A phenylalanine on a loop is the most distinctive residue of this site on a Kazal-like domain-containing protein from Roseibacillus sp. The site also takes in a short helix, several strand residues and some acidic side chains. The binder is a 114-residue nanobody.

Target sequence, possibly one domain of the protein: MAAAAGVNILQQGKCLLEGECNTNADCDAADYCFSEDGCNRQGVCQPRPQFCTREFRPVCGCDGRTYSNACAAARAGVNVASEGECPLVRGP

Starting nanobody: QVQLVESGGGLVQVGGSLRLSCVVSGSISYISMIGWYRQAPGKRREMVADILDDGTTIYAGSVKGRFTISRDNAKKTSYLQMNNVKPEDTGVYYCRLMSAIIYWGQGTQVTVSS

In silico complex, binder last:
Amino acid sequence: MAAAAGVNILQQGKCLLEGECNTNADCDAADYCFSEDGCNRQGVCQPRPQFCTREFRPVCGCDGRTYSNACAAARAGVNVASEGECPLVRGP
Amino acid sequence: QVQLVESGGGLVQVGGSLRLSCVVSGSISYISMIGWYRQAPGKRREMVADILDDGTTIYAGSVKGRFTISRDNAKKTSYLQMNNVKPEDTGVYYCRLMSAIIYWGQGTQVTVSS
């Protein structure tokens, strides 16, 4: 199976190609498992940003935390679940 | 749909120059940063240059003084001018755009020949 860089279609249960990942642990510590299409999906190891703007354009990370911008989430090794602040968790 | 299309890659002689372009197509509300990364076979993808929306530029030490990043916000395009290229500059060059989410291009091959 040939996987081109930037192709987001990966089959569940296949052996990982070089650079592919299921979790951050499959990547070098300076990288994280990046996925364009949401949380808990196969991705490609990508470098964590070393520098980010100070813009406040919040995003909700796949870990349920709000980040000040997408760059901050990526620096933490976290994919973006949605634009804007995370929704409040409503208790019972 | 937002797409990043890199172009300008190819074969270049040691000491030569090459200009890469990254065109952003589709509807995007803002661009915080556009950067260029590169990956040689068997190595991690590494930062080459970034340019922020305020014009601030950041370069990897290995390319300072040789490469220049710029952006044209009206054309939604970033450029990487590569001068005095070296064999270690060989690799696939990827455009990365930061907005509400992060977009990566498909990459363009640069091969520095002796």

Every structure and effect described here is a computed prediction, not a measurement. Each mutant is made from, and compared with, the best design so far, called the template.

At the start, the nanobody's framework supplies much of the interface. Its Tyr37, Arg45 and Trp104 gather around target Pro47, and its Arg44 forms salt bridges with target Asp28 and Asp31. CDR1 faces target Thr53, Glu55 and Arg57, CDR2 reaches the loop phenylalanine, Phe51, and CDR3 covers target Phe34, Pro49, Cys71, Val80 and Glu83.

With A100V and I102L, predicted binding drops sharply. Both CDR3 positions keep their partners, Val100 against target Glu83 and Leu102 against target Phe34. The contacts do not explain the loss, and neither mutation can be blamed alone.

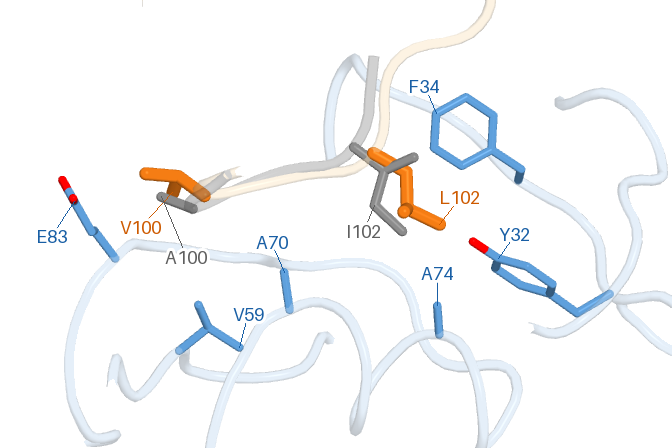
A100V and I102L near target Phe34, Ala70 and Glu83, with old side chains in gray, new ones in orange and target residues in blue. These views use one predicted model apiece and draw its polar contacts as dashes; the description keeps to bonds found in a majority of the models.

The modelled effect of R96L and I102R is much weaker engagement than the template's. In CDR3, Arg96 only grazes target Pro49 and Ile102 rests on target Phe34, while the mutant cannot be placed reliably. A charge on a nonpolar patch may be the trouble, though removing Arg96 could also matter.

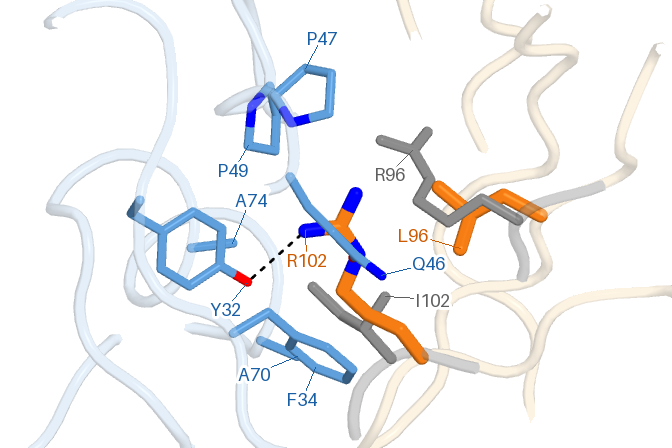
R96L and I102R with target Phe34, Pro47 and Pro49.

Predicted affinity for the S32N mutant falls steeply. Ser32 in CDR1 hydrogen-bonds to target Glu55. Asparagine keeps that bond and adds both a hydrogen bond and packing with target Thr53. These gains leave the loss unexplained, and show that extra contacts need not mean a better design.

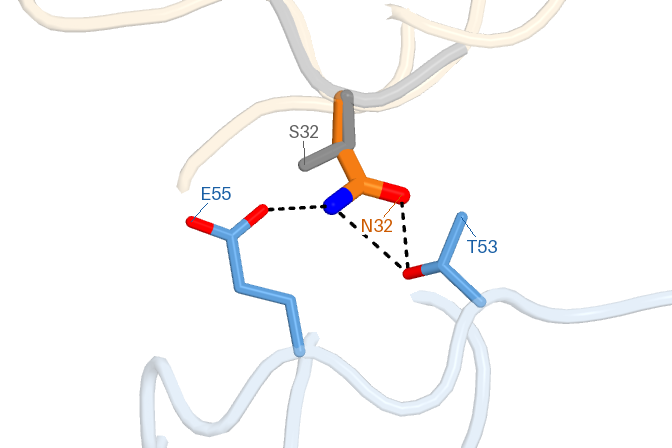
S32N beside target Thr53 and Glu55.

I58T greatly lowers this binder's expected affinity. Ile58 in CDR2 lies against target Phe51, and with threonine no dependable binding pose emerges. The smaller, more polar side chain probably offers the ring too little surface.

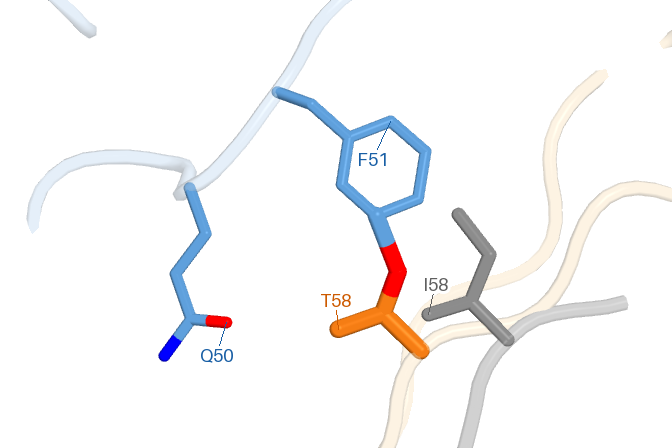
I58T beside target Gln50 and Phe51.

When M33F and I58N are made together, computed binding goes far down. The template sets Met33 of CDR1 on target Thr53 and Ile58 on target Phe51, but the mutant's position on the target is uncertain. Asparagine is short and polar, like threonine, which may be enough to explain this. The rigid ring at binder position 33 is another suspect.

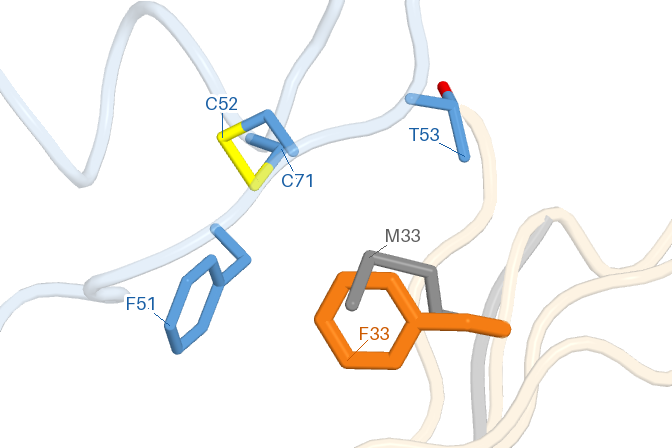
M33F, laid onto the template's pose, with target Phe51, Cys52, Thr53 and Cys71.

The predicted effect of I58Y and I101G is improved engagement, and this mutant becomes the template. Tyr58 takes over the packing on target Phe51, now joined by framework Met47, while binder Met33 leaves target Thr53. In CDR3, Gly101 gives up isoleucine's contact with target Val80 and finds no lasting replacement. Fuller coverage of Phe51 or a more flexible CDR3 could each account for the gain.

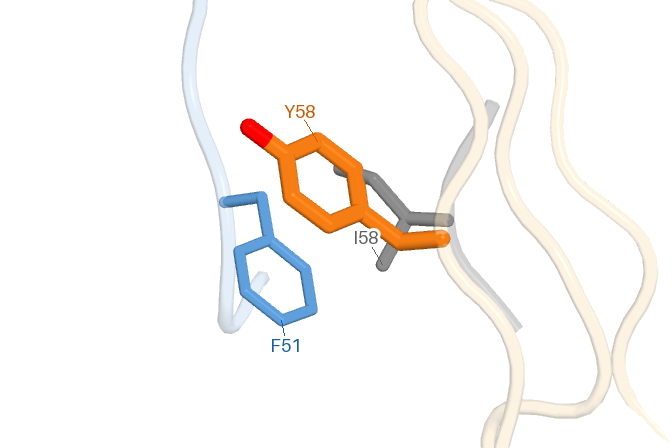
I58Y beside target Phe51.

Predicted affinity for the Y58F mutant stays about the same, so the template keeps tyrosine. Phenylalanine still lies on target Phe51, and binder Met33 regains target Thr53. The tyrosine hydroxyl appears dispensable.

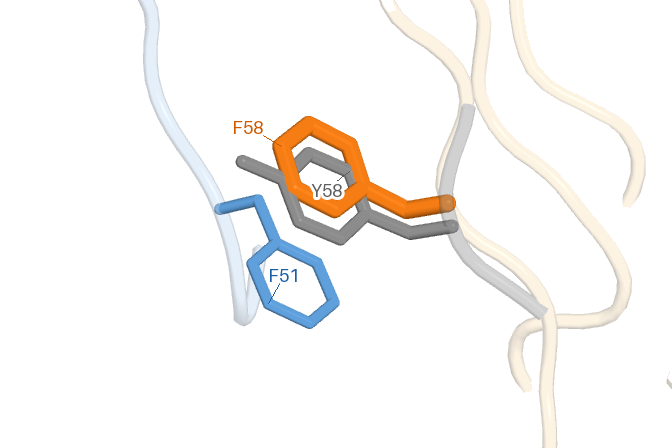
Y58F beside target Phe51.

Y30K and D53N leave expected affinity essentially unchanged and are not carried forward. In CDR1, Tyr30's packing on target Arg57 gives way to a backbone hydrogen bond with it and a salt bridge from Lys30 to target Glu55. In CDR2, Asn53 removes a negative charge near that glutamate and hardly meets it. Binder Ser29 also bonds to target Arg57, and binder Met33 touches target Thr53. Better charge matching may simply offset the lost aromatic packing.

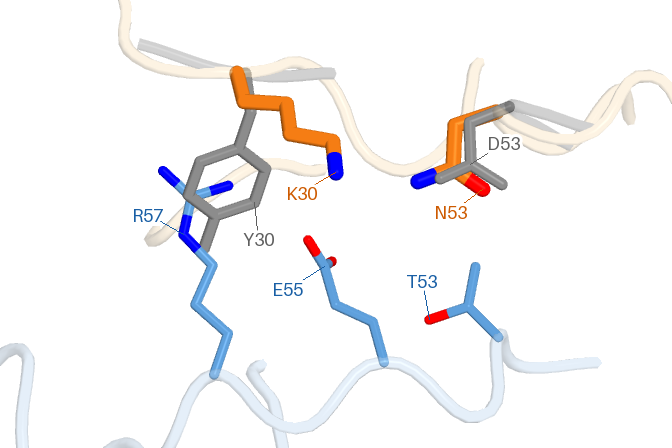
Y30K and D53N with target Thr53, Glu55 and Arg57.

With Y30R and I102L, modelled binding goes down. Binder Arg30 pairs with target Glu55 and makes a backbone hydrogen bond with target Arg57, to which binder Ser29 also bonds, but it brings two positive charges close together. Leu102 keeps target Phe34 and loses target Ala70, which Ile102 reaches in this template. Either the repulsion or the reduced packing could be responsible.

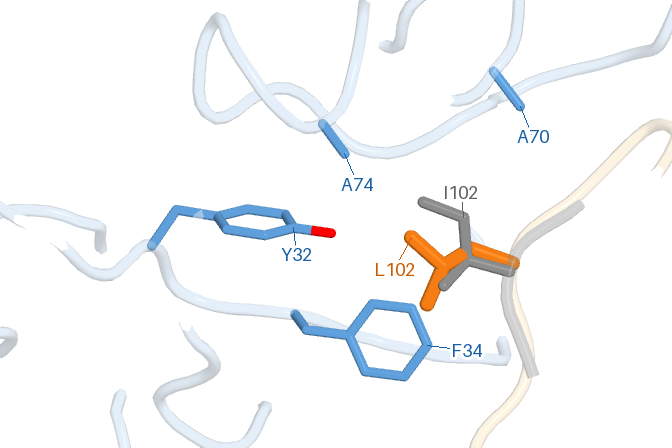
I102L with target Tyr32, Phe34, Ala70 and Ala74.

The computed effect of Y30V and Y58F is reduced engagement. Binder Val30 still touches target Arg57, Phe58 stays on target Phe51, and Met33 returns to target Thr53. Since Y58F alone is neutral, Y30V is the likely cause, perhaps because valine covers less of the arginine than a long or aromatic side chain can.

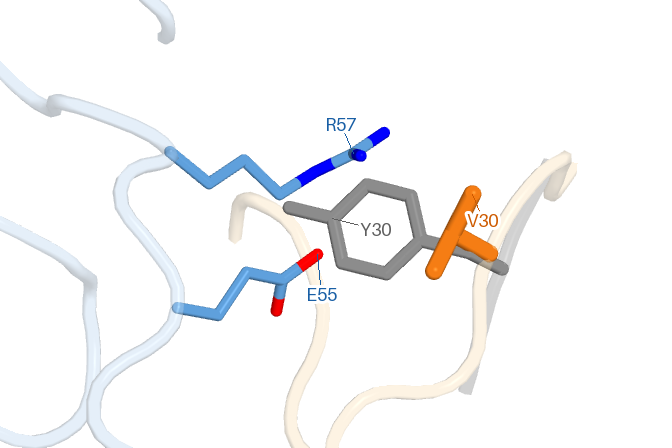
Y30V beside target Glu55 and Arg57.

Predicted affinity for the mutant carrying S32R and G101L drops a long way. Binder Arg32 replaces serine's hydrogen bond to target Glu55 with a salt bridge, lying against both that residue and target Thr53, and binder Asp53 is no longer near the glutamate. Leu101 adds contacts with target Val80 and Glu83 where glycine has no steady ones. All this looks favorable, so the contacts give no reason for the decline.

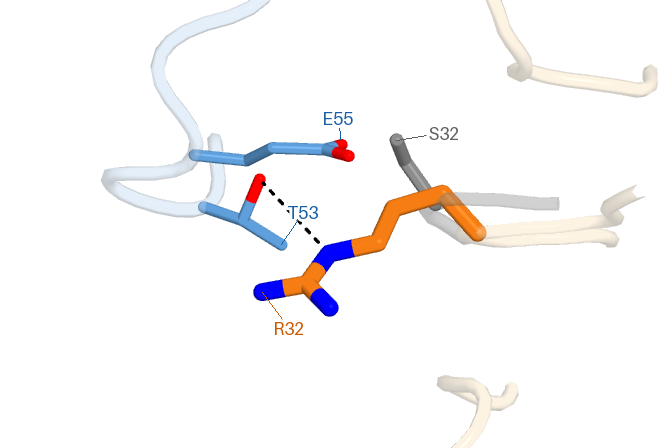
S32R beside target Thr53 and Glu55.

S32L raises the binder's predicted affinity and joins the template. Serine's hydrogen bond is gone, and leucine instead nestles among target Thr53, Glu55, Arg57 and Asn69. These polar residues also present carbon surfaces, which seem to suit a nonpolar partner. Asparagine, similar in size but polar, does badly here, although on the starting template.

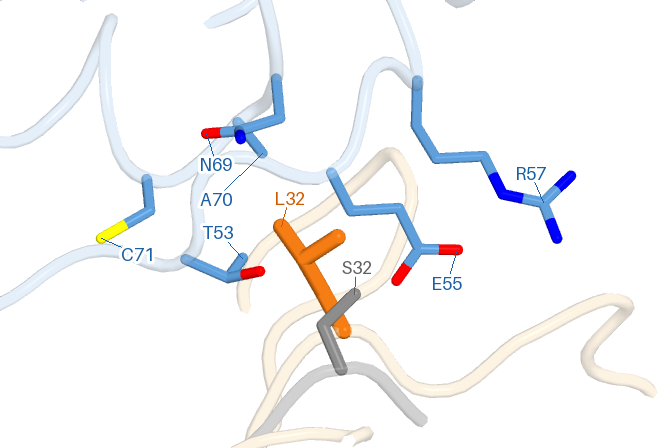
S32L among target Thr53, Glu55, Arg57 and Asn69.

With M33Q and M98I, computed binding goes up, and both mutations are kept. Binder Met33 touches only target Cys71 in the template. Gln33 holds that contact, adds target Cys52 and Thr53, and hydrogen-bonds to the backbone of target Phe51 and Thr53. In CDR3, Ile98 keeps target Cys71 and trades Pro49 for Ala70. Binder Ile102 gains target Ala70 and Ala74, while Leu32 loses target Arg57. An amide that satisfies the loop's backbone and a closer fit to the helix are both plausible contributors, and their shares cannot be separated.

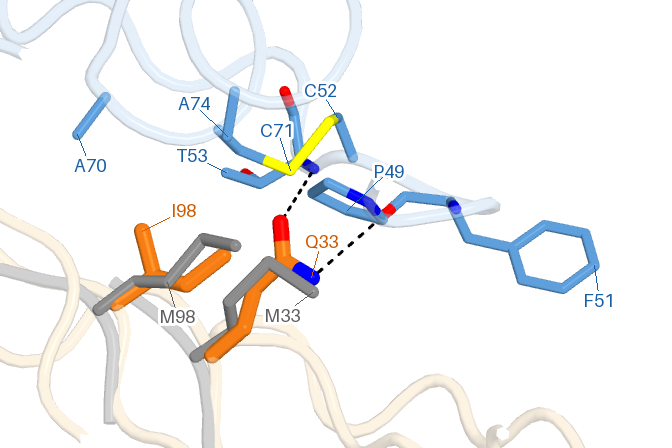
M33Q and M98I with target Phe51, Thr53, Ala70 and Cys71.

The expected effect of S99I and I102W is far poorer engagement. In the template's CDR3, Ser99 just brushes target Ala70, and Ile102 fits against target Phe34, Ala70 and Ala74. The mutant has no convincing bound arrangement. Both mutations add bulk, so crowding at the helix is a reasonable guess.

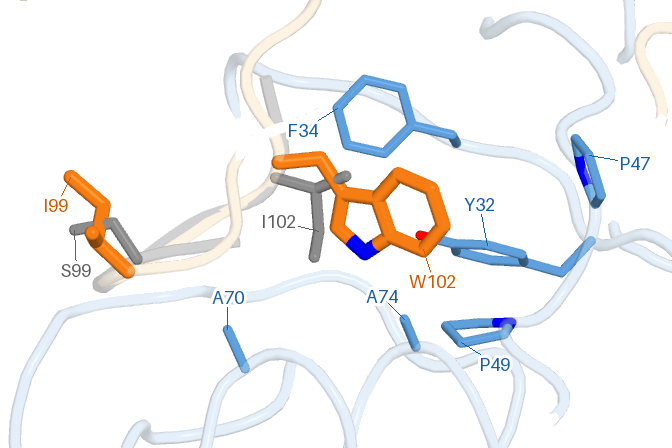
S99I and I102W with target Phe34, Ala70 and Ala74.

Predicted affinity for the Y58E mutant holds roughly level, and tyrosine stays. Glutamate also lies against target Phe51, presumably through its methylene groups. In this template, reaching the ring seems to matter more than being aromatic.

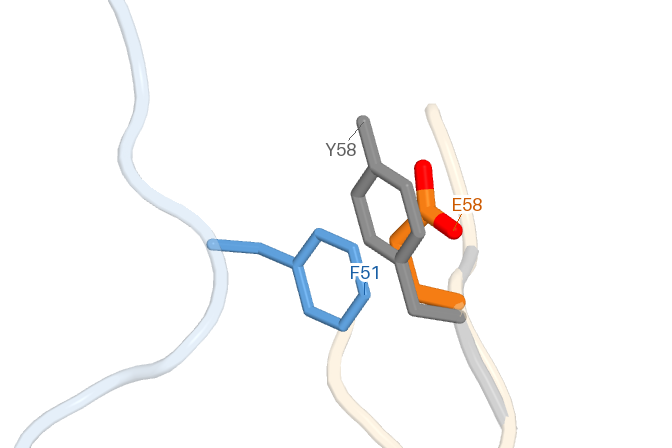
Y58E beside target Phe51.

L52V and I102R cut modelled affinity severely. Leu52 in CDR2 only skims target Cys52 and Thr53, whereas Ile102 is well seated on target Phe34, Ala70 and Ala74. The mutant cannot be positioned with confidence. Both mutants containing Arg102 behave this way, which casts suspicion on it without isolating it.

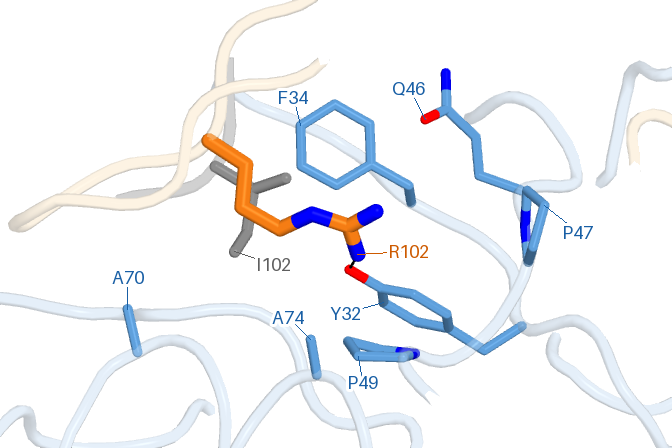
I102R with target Phe34, Ala70 and Ala74.

With L32F, predicted binding goes down, so leucine is retained. Phenylalanine keeps target Thr53 and Glu55 but exchanges Asn69 for Arg57. Binder Gln33 loses target Cys71 and Ile98 loses target Ala70, suggesting that the larger ring nudges its neighbors off the helix.

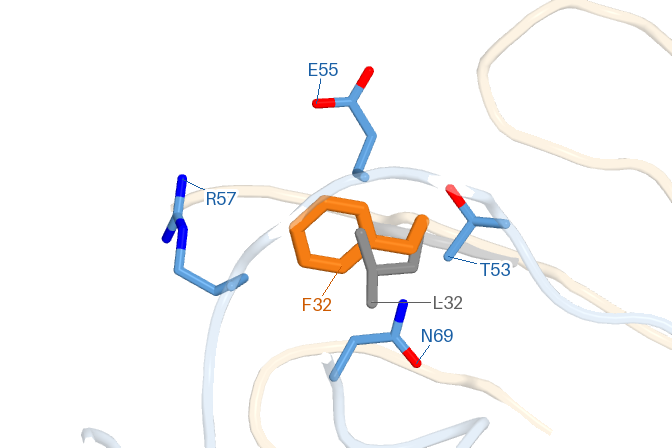
L32F among target Thr53, Glu55, Arg57 and Asn69.

The best design overall carries S32L, M33Q, I58Y, M98I and I101G. It is predicted to bind far better than the starting nanobody, through a confidently modelled interface.

Final sequence: QVQLVESGGGLVQVGGSLRLSCVVSGSISYILQIGWYRQAPGKRREMVADILDDGTTYYAGSVKGRFTISRDNAKKTSYLQMNNVKPEDTGVYYCRLISAGIYWGQGTQVTVSS

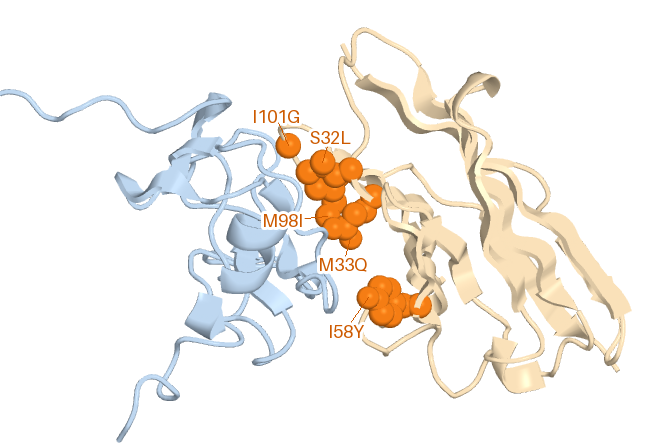
The whole final complex, with the target in pale blue, the binder in pale orange and side chains that differ from the start as orange spheres.

Against this target, the predictions favor well-fitted packing over added charge pairs. Binder position 32 does best with a medium-sized aliphatic side chain, leucine, against target Thr53, Glu55 and Asn69. Binder Gln33 and Ile98 are favored as a pair, one bonding to the target's loop backbone and the other resting on its helix. Position 58 needs enough reach to cover target Phe51, with tyrosine, phenylalanine and glutamate performing comparably, while position 101 can do without a side chain. Tyrosine at position 30 suits target Arg57.

Binder Ile102 is best left on target Phe34 and the helix alanines, since every mutant replacing it fares worse, though each also carries a second mutation. Framework Tyr37, Arg44, Arg45 and Trp104 make the same contacts in the starting and final designs, but no mutation tests them. The predictions argue against asparagine or phenylalanine at binder position 32, short polar residues at 58 and, less directly, valine at 30 and charge or extra bulk at 102.